# Designing a minibinder against a Mycoplasmopsis cynos PTS sugar transporter

The target was PTS sugar transporter subunit IIABC from Mycoplasmopsis cynos, possibly just one domain of it. Its binding site spanned several strands and neighboring loops, which the 87-residue minibinder met with its second and third helices.

Target sequence: MNKMKKKIEHKKNTIYQVDDLPFKISTLNSYLGVENYRVIDSKPSRLNIEIKDIAKVDLEKIKKLKGVSGIFVKSSTISIILGVYTNSVYQALNNNKRG

Starting binder sequence: QNNLSKEEILRFVDSILEFIRSVFEEVMKLLEKGLSKNEAIAIFYSVMDIIFRRIEEKGVNDPQLRDRILDSFDDRIEEIIKRVNNQ

Predicted complex (target, then binder):
Amino acid sequence: MNKMKKKIEHKKNTIYQVDDLPFKISTLNSYLGVENYRVIDSKPSRLNIEIKDIAKVDLEKIKKLKGVSGIFVKSSTISIILGVYTNSVYQALNNNKRG
Amino acid sequence: QNNLSKEEILRFVDSILEFIRSVFEEVMKLLEKGLSKNEAIAIFYSVMDIIFRRIEEKGVNDPQLRDRILDSFDDRIEEIIKRVNNQ
């Protein structure tokens, strides 16, 4: 069982990542589309998300969110460039499914 | 619409990758002199923001080239995270 995928999550409450969200997570959720996405993973500077229907994603509004340096589309996967906010947004999107 | 040749785009990407490496080397020297990891990574994120604005302006749309640049940033940031502050 390899757990090395979790080392980004092991950033140890370090000060190089900000815990506060740069925008309301519900705003990003609506721009991605309810039930339209699945978070794949995060890397130090970007969040990778699988999209069911790319036409439902408001790419331009996501790109304008505070803390977003860019957004790249590669097939049905998008990468949101979030820099210091990557971990907080990643955690917030994963927790969005609690129910 | 930008009409940069394929070779011009590749040279531009290569220069970006060399610049990222150069910034990384300078940041590592500053860490030895007391710069914090948070400050080092913040510098790197600021450089990333500038570089991706320039990539957009130059019309570099090839996802493989964009991935190479992103991977270079992520690898360098991960090395800073792993750095032992024993000095």
């Amino acid at each position: 069982m390899n757990k090395m995928k979790k080392k980004i999550e092991h950033k140890k409450n370090t000060i190089y990542q900000v815990d506060d969200l740069p925008f309301k997570i519900s705003t990003l959720n609506s721009y991605l589309g309810v039930e339209n996405y699945r978070v794949i993973d995060s890397k130090p500077s970007r969040l990778n998300i699988e999209i069911k229907d790319i036409a439902k994603v408001d790419l331009e509004k996501i790109k304008k969110l505070k803390g977003v340096s860019g957004i790249f589309v590669k097939s049905s996967t998008i990468s949101i460039i979030l820099g210091v906010y990557t971990n907080s947004v990643y955690q917030a999107l994963n927790n969005n499914k609690r129910g | 619409q930008n009409n940069l040749s394929k070779e011009e785009i590749l040279r531009f990407v290569d220069s970006i990758l060399e610049f990222i490496r150069s910034v990384f080397e300078e940041v590592m020297k500053l860490l030895e002199k007391g710069l914090s990891k948070n400050e080092a990574i913040a510098i790197f994120y600021s450089v990333m923001d500038i570089i991706f604005r320039r990539i957009e302006e130059k019309g570099v749309n090839d996802p493989q080239l964009r991935d190479r640049i992103l991977d270079s940033f992520d690898d360098r940031i991960e090395e800073i995270i792993k750095r032992v502050n024993n000095q």

However plausible they look, all structures and binding effects here were computed, not measured. Each mutant was built on and compared with the baseline, the best design up to that point. Mutations always refer to the binder.

## 1. Tyr45Ile

Tyr45, in helix 2, hydrogen-bonded to the target's Gln17 and Pro44 backbone and lay against its Ser45, Gly83 and Val84. Here Tyr45Ile lowered predicted binding. No reliable pose emerged; isoleucine probably lacked the reach and the hydroxyl this spot needed.

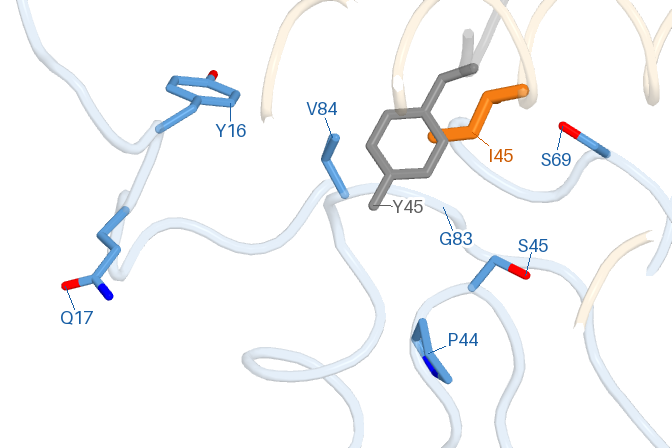
Tyr45Ile near target Gln17, Pro44 and Val84, with the old side chain gray, the new one orange and target residues blue. The close-ups each come from a single predicted structure, whose polar contacts are dashed; the discussion ignores those that don't recur across predictions.

## 2. Tyr45Trp

Tryptophan replaced the same tyrosine, which bridged the target loops carrying Gln17, Pro44 and Gly83. The mutant was predicted to be affinity-lowering. Its placement was uncertain, suggesting that a larger ring with a differently positioned hydrogen-bond donor was no substitute.

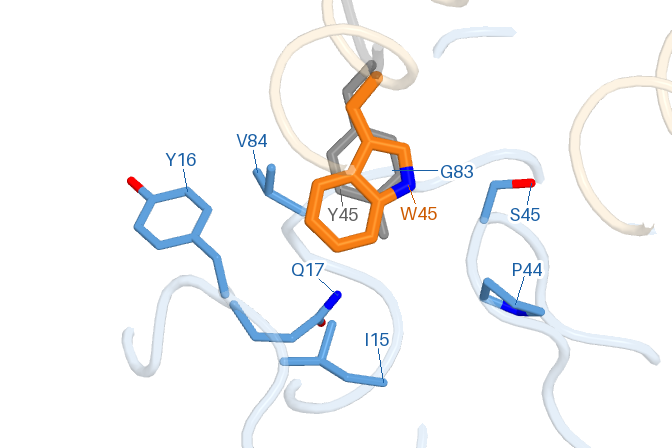
Tyr45Trp beside target Tyr16, Gln17, Pro44 and Gly83.

## 3. Asp67Asn

Asp67, in helix 3, formed salt bridges with the target's Arg46 and Lys74. Our calculations indicated that Asp67Asn disfavored complex formation. The binder could not be docked with confidence. Asparagine has nearly the same shape, so the missing negative charge was the likely cause.

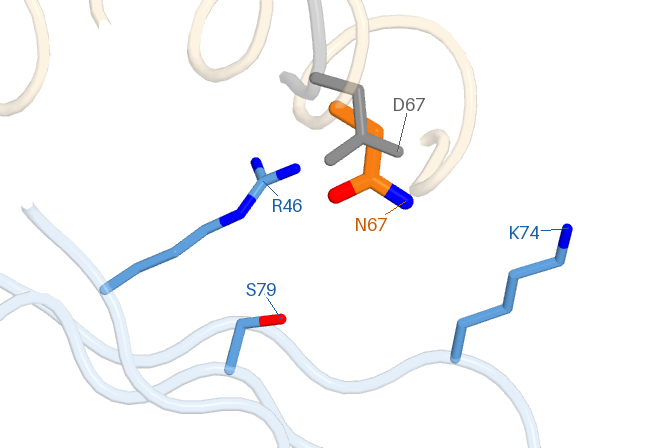
Asp67Asn with target Arg46 and Lys74.

## 4. Met48Asn

Met48, in helix 2, rested on the target's Ser45 and Ile81. Predicted binding with Met48Asn held. Asparagine hydrogen-bonded to target Ser69, while binder Phe52 picked up contact with target Ile81, perhaps offsetting the lost packing. Met48 stayed in the baseline.

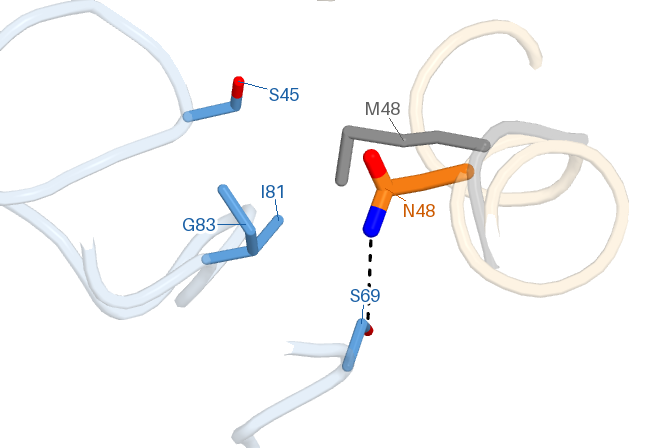
Met48Asn among target Ser45, Ser69 and Ile81.

## 5. Tyr45Phe

This mutation kept the ring of Tyr45 but removed the hydroxyl, its side chain's means of hydrogen-bonding to target Gln17 and Pro44. Relative to the baseline, Tyr45Phe made the modelled interaction weaker. It gave no dependable pose. With isoleucine and tryptophan also disfavored, the hydroxyl appeared to be what set tyrosine apart.

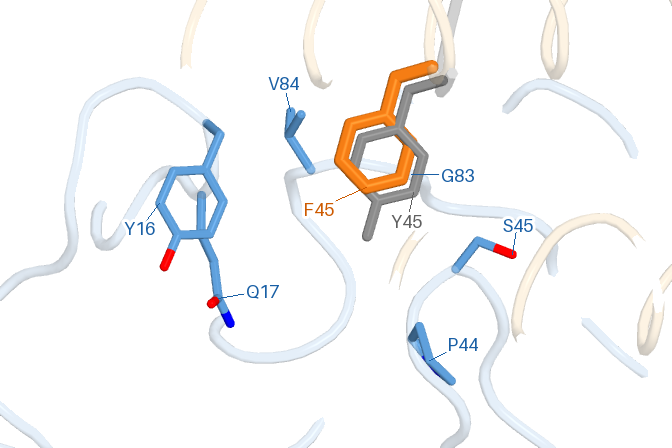
Tyr45Phe facing target Gln17, Pro44, Gly83 and Val84.

## 6. Ile77Met

Ile77, in helix 3, leaned on the target's Pro44. The Ile77Met mutant was predicted to outperform the baseline, and replaced it. Methionine kept that contact. Binder Phe52 gained packing on target Ile81 and binder Phe73 on target Ser45, which binder Tyr45 no longer touched. A flexible, unbranched chain may have let the helices settle more closely.

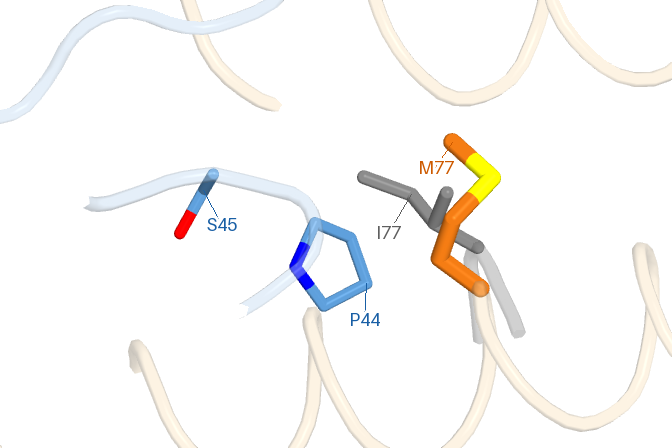
Ile77Met next to target Pro44 and Ser45.

## 7. Asp74Met

Asp74, in helix 3, touched the target's Lys43 and Pro44, hydrogen-bonded to both backbone and side chain of its Ser45, and paired with its Arg46. Here Asp74Met reduced computed binding. No trustworthy complex was found, probably because a nonpolar chain could not sustain that polar network.

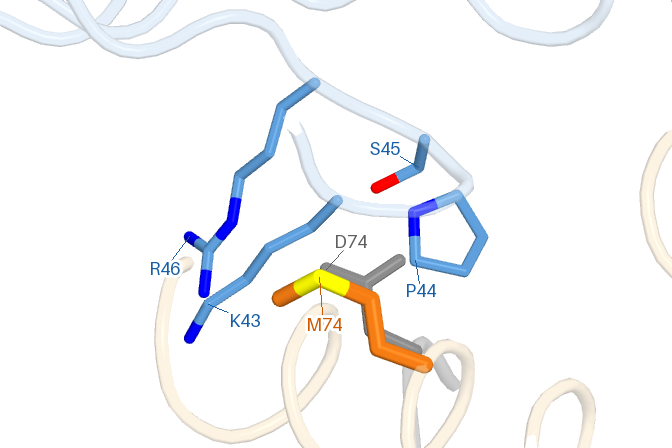
Asp74Met laid onto the earlier design's pose, with target Lys43, Pro44, Ser45 and Arg46.

## 8. Asn38Tyr

Asn38, in helix 2, only grazed the target's Ile15 and Tyr16 in this baseline. Asn38Tyr was classed as affinity-preserving in the predictions and was not kept. The ring reached target Lys5 and Ile8, but these peripheral contacts apparently added little.

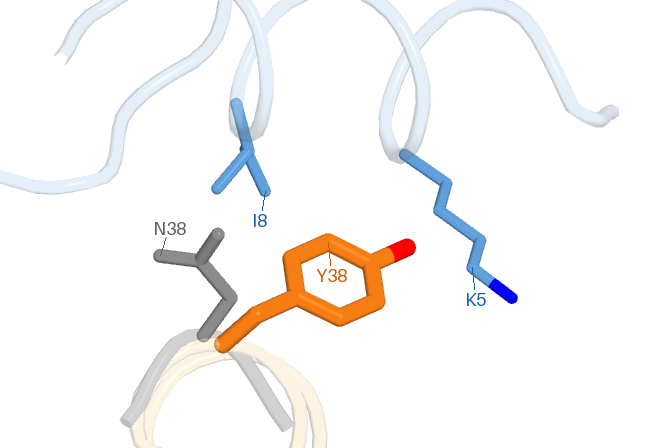
Asn38Tyr near target Lys5 and Ile8, with the old binder laid onto the new pose.

## 9. Phe52Met

Phe52, in helix 2, covered Ser69, Phe72 and Ile81 on the target's strands. Our calculations indicated that Phe52Met favored complex formation, and it joined Ile77Met in the baseline. Methionine touched the same residues, so the contacts did not explain the gain; a pliable chain may simply have fitted better than a rigid ring.

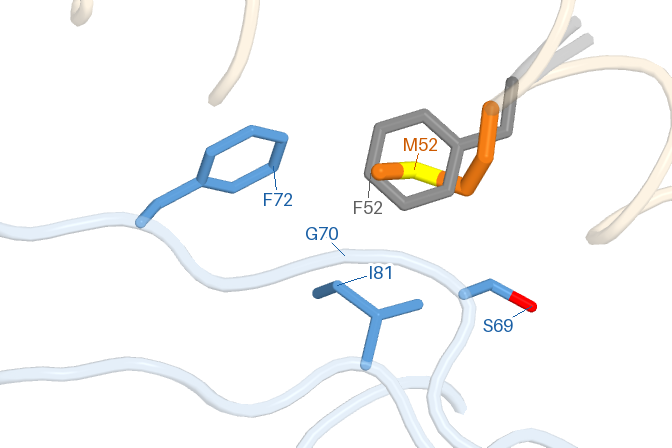
Phe52Met over target Ser69, Phe72 and Ile81.

## 10. Leu70Asp

Leu70, in helix 3, sat against the target's Arg46 and Phe72. Predicted binding with Leu70Asp worsened sharply, and no convincing pose remained. Despite the nearby arginine, pressing a carboxylate against a largely nonpolar patch probably cost too much in lost contact with water.

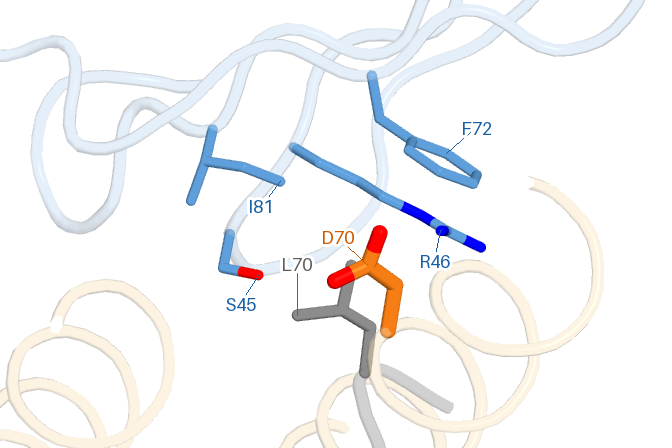
Leu70Asp amid target Arg46, Phe72 and Ile81.

## 11. Asn38Leu

Asn38 now made only faint contact with the target's Ile15. Relative to the baseline, Asn38Leu made the modelled interaction neither stronger nor weaker, and was dropped. Leucine met target Thr14 and Tyr16, while binder Ile55 and Leu70 gained contact with target Phe72 and Ile81, respectively. As with tyrosine, extra packing here brought no evident benefit.

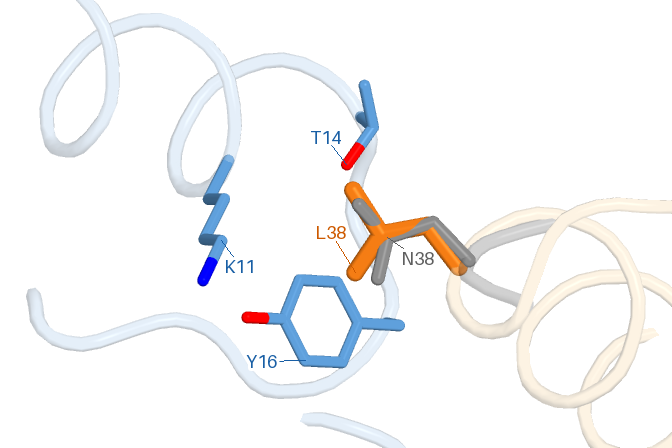
Asn38Leu by target Thr14 and Tyr16, with the old binder laid onto the new pose.

## 12. Lys37Ser

Lys37, in helix 2, just brushed the target's Lys11. The Lys37Ser mutant performed on par with the baseline in the calculations and was not adopted. Serine had no persistent partner, suggesting that this position lay outside the working interface.

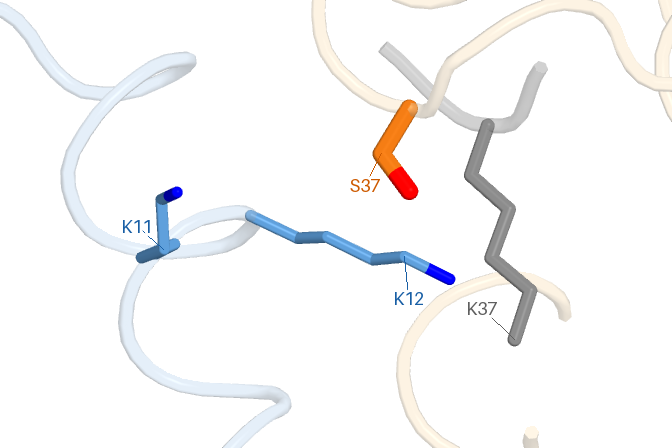
Lys37Ser near target Lys11 and Lys12.

## 13. Leu70Ala

This mutation shortened Leu70, which packed against the target's Arg46 and Phe72. Here Leu70Ala kept predicted binding steady, and leucine was retained. Alanine still touched target Arg46. Binder Tyr45 gained a hydrogen bond to target Gln17 and packing on target Ser45, while binder Met52 left target Phe72. The penalty for aspartate therefore probably came from its charge more than from lost bulk.

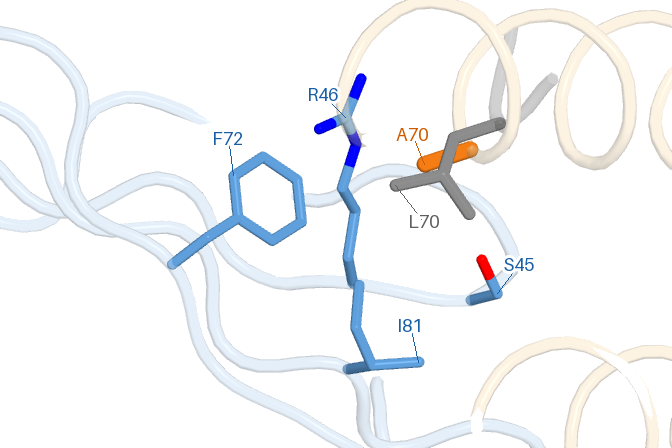
Leu70Ala with target Ser45, Arg46, Phe72 and Ile81.

## 14. Ile41Met

Ile41, in helix 2, nestled against the target's Ile15 and Tyr16. Ile41Met came out as affinity-lowering in the predictions. Methionine kept only the Ile15 contact, although binder Tyr45 bonded to target Gln17 and binder Leu70 reached target Ile81. Branched isoleucine seemed better shaped to support the target's Tyr16 ring.

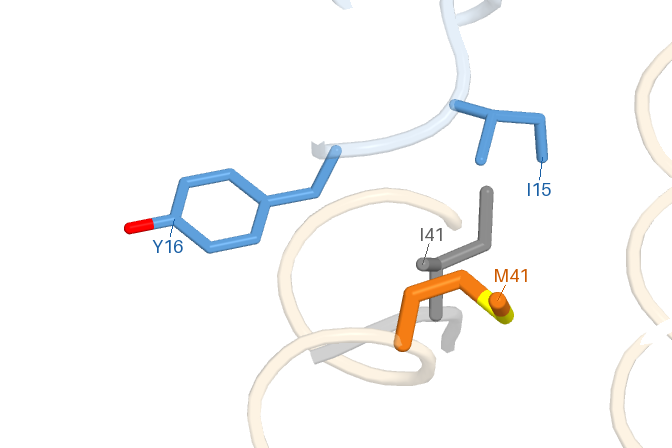
Ile41Met against target Ile15 and Tyr16.

## 15. Arg66Asp

Arg66, in helix 3, lay on the target's Phe72. Our calculations indicated that Arg66Asp was neutral toward complex formation, so it was not carried forward. Aspartate still touched that ring; binder Leu70 gained target Ile81, and binder Met48 lost target Ser45. The positive charge was apparently dispensable.

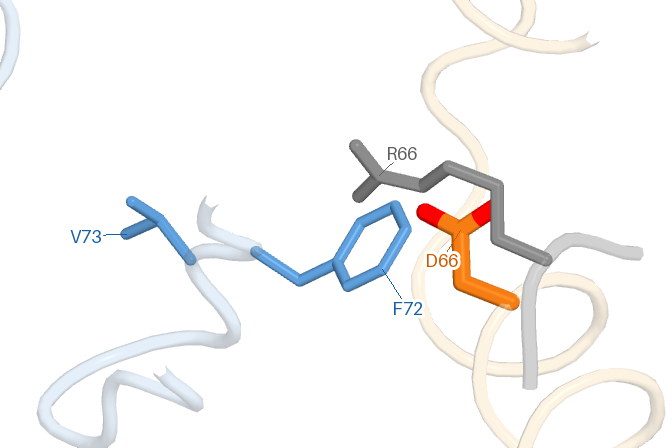
Arg66Asp beside target Phe72 and Val73.

## 16. Asp67Gln

Glutamine replaced Asp67, the salt-bridge partner of target Arg46 and Lys74. Computed binding with Asp67Gln worsened. The binder shifted, and glutamine found no lasting contact. Binder Tyr45 engaged target Gln17 and Ser45, and the binder's Leu70 backbone bonded to target Arg46, while binder Met48 lost target Ser45. With both neutral amides disfavored, position 67 appeared to need its charge.

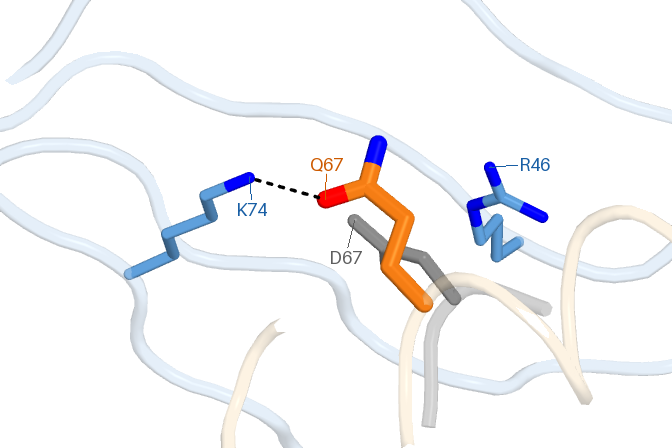
Asp67Gln opposite target Arg46 and Lys74.

## 17. Ile81Met

The binder's Ile81, in helix 3, touched the target's Tyr16. Relative to the baseline, Ile81Met left the predicted interaction about as strong, and was set aside. Methionine made no stable contact, implying that the original packing contributed little.

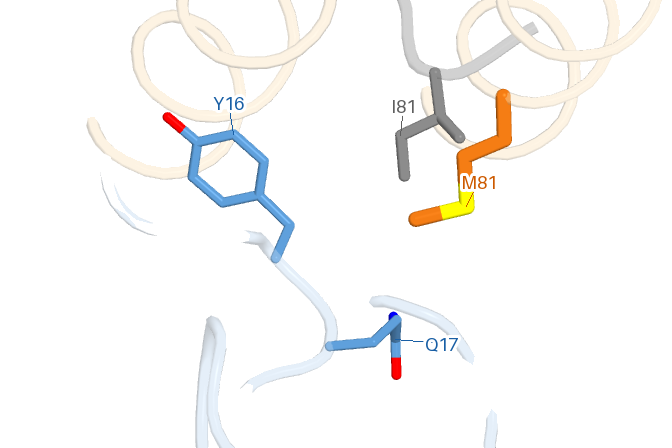
Binder mutation Ile81Met near target Tyr16 and Gln17.

## 18. Glu56Lys

Glu56, in helix 2, formed a salt bridge with the target's Lys63. The Glu56Lys mutant was predicted to perform far better than the baseline and took its place. Lysine itself had no consistent partner. Binder Asn38 and Tyr45 gained hydrogen bonds to target Tyr16 and the Gly83 backbone, respectively, and binder Leu70 met target Ser45; binder Asp49 and Met52 both let go of target Ser69. The salt bridge may have held the binder in a less favorable seating, though the contacts did not clearly explain so large a gain.

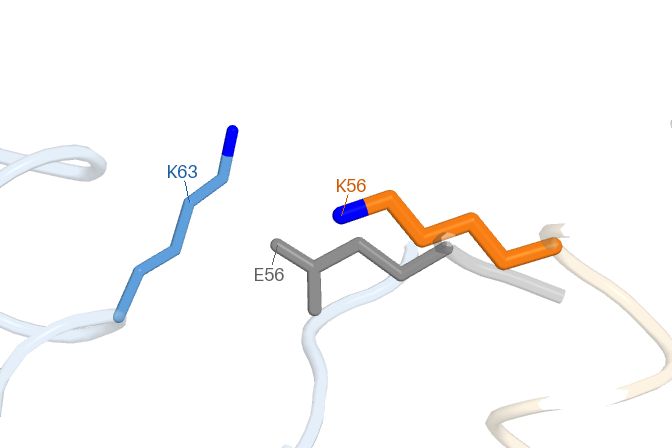
Glu56Lys with target Lys63.

## 19. Arg66Leu

Arg66 still rested on the target's Phe72. Here Arg66Leu raised predicted binding and entered the baseline. Leucine kept that contact as the pose shifted. Binder Tyr45 traded its hydrogen bond from target Gly83 to Gln17, and binder Met52 moved from target Phe72 to Ser69. Binder Met48 reached target Gly83, while binder Asn38 lost its bond to target Tyr16. Since aspartate had been neutral on an earlier baseline, nonpolar packing on the ring seemed a likelier cause than removal of the positive charge.

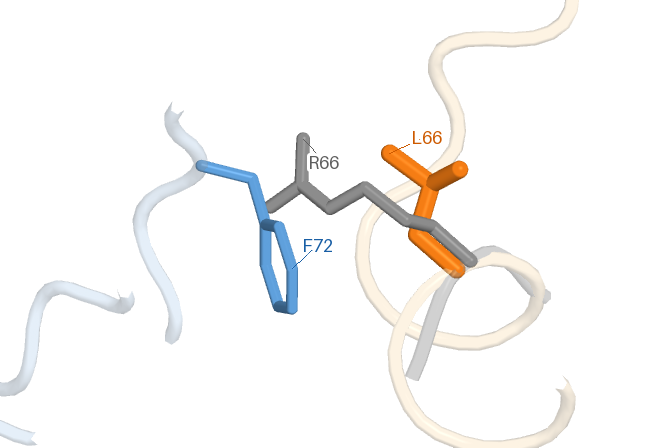
Arg66Leu on target Phe72, with the old binder laid onto the new pose.

## The final design

The best design was Phe52Met+Glu56Lys+Arg66Leu+Ile77Met. It was predicted to bind far better than the starting design, with a confidently modelled interface.

Final binder sequence: QNNLSKEEILRFVDSILEFIRSVFEEVMKLLEKGLSKNEAIAIFYSVMDIIMRRIKEKGVNDPQLLDRILDSFDDRMEEIIKRVNNQ

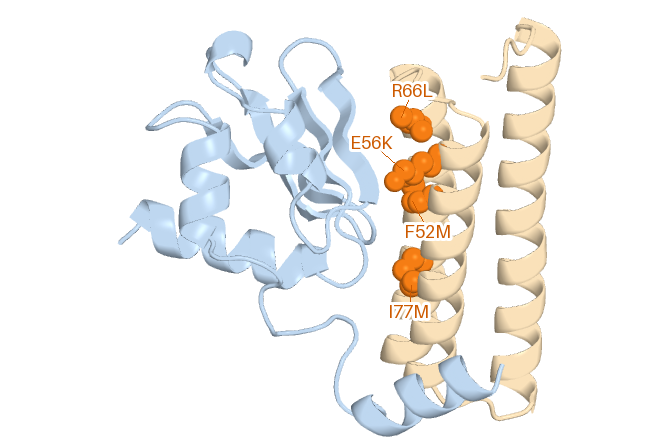
The final complex, with the target pale blue, the binder pale orange and side chains that differ from the start as orange spheres.

## What this target wants

The predictions favored keeping the binder's polar anchors: Tyr45, with its hydroxyl, toward target Gln17 and Pro44; Asp67 at target Arg46 and Lys74; and Asp74 at the target loop from Lys43 to Arg46. Every replacement tried at these positions was disfavored.

Around them, the calculations favored nonpolar side chains of suitable shape: Ile41 on target Tyr16, Met52 over target Ser69 and Ile81, Leu66 on target Phe72, and Met77 on target Pro44. Binder position 70 accepted leucine or alanine, and position 56 preferred lysine to glutamate, even at the cost of a salt bridge. The mutations tried at binder positions 37, 38, 48 and 81 made little difference.

The predictions argued against neutralizing either anchoring aspartate, replacing Tyr45, putting methionine at binder position 41 and, especially, placing aspartate at position 70.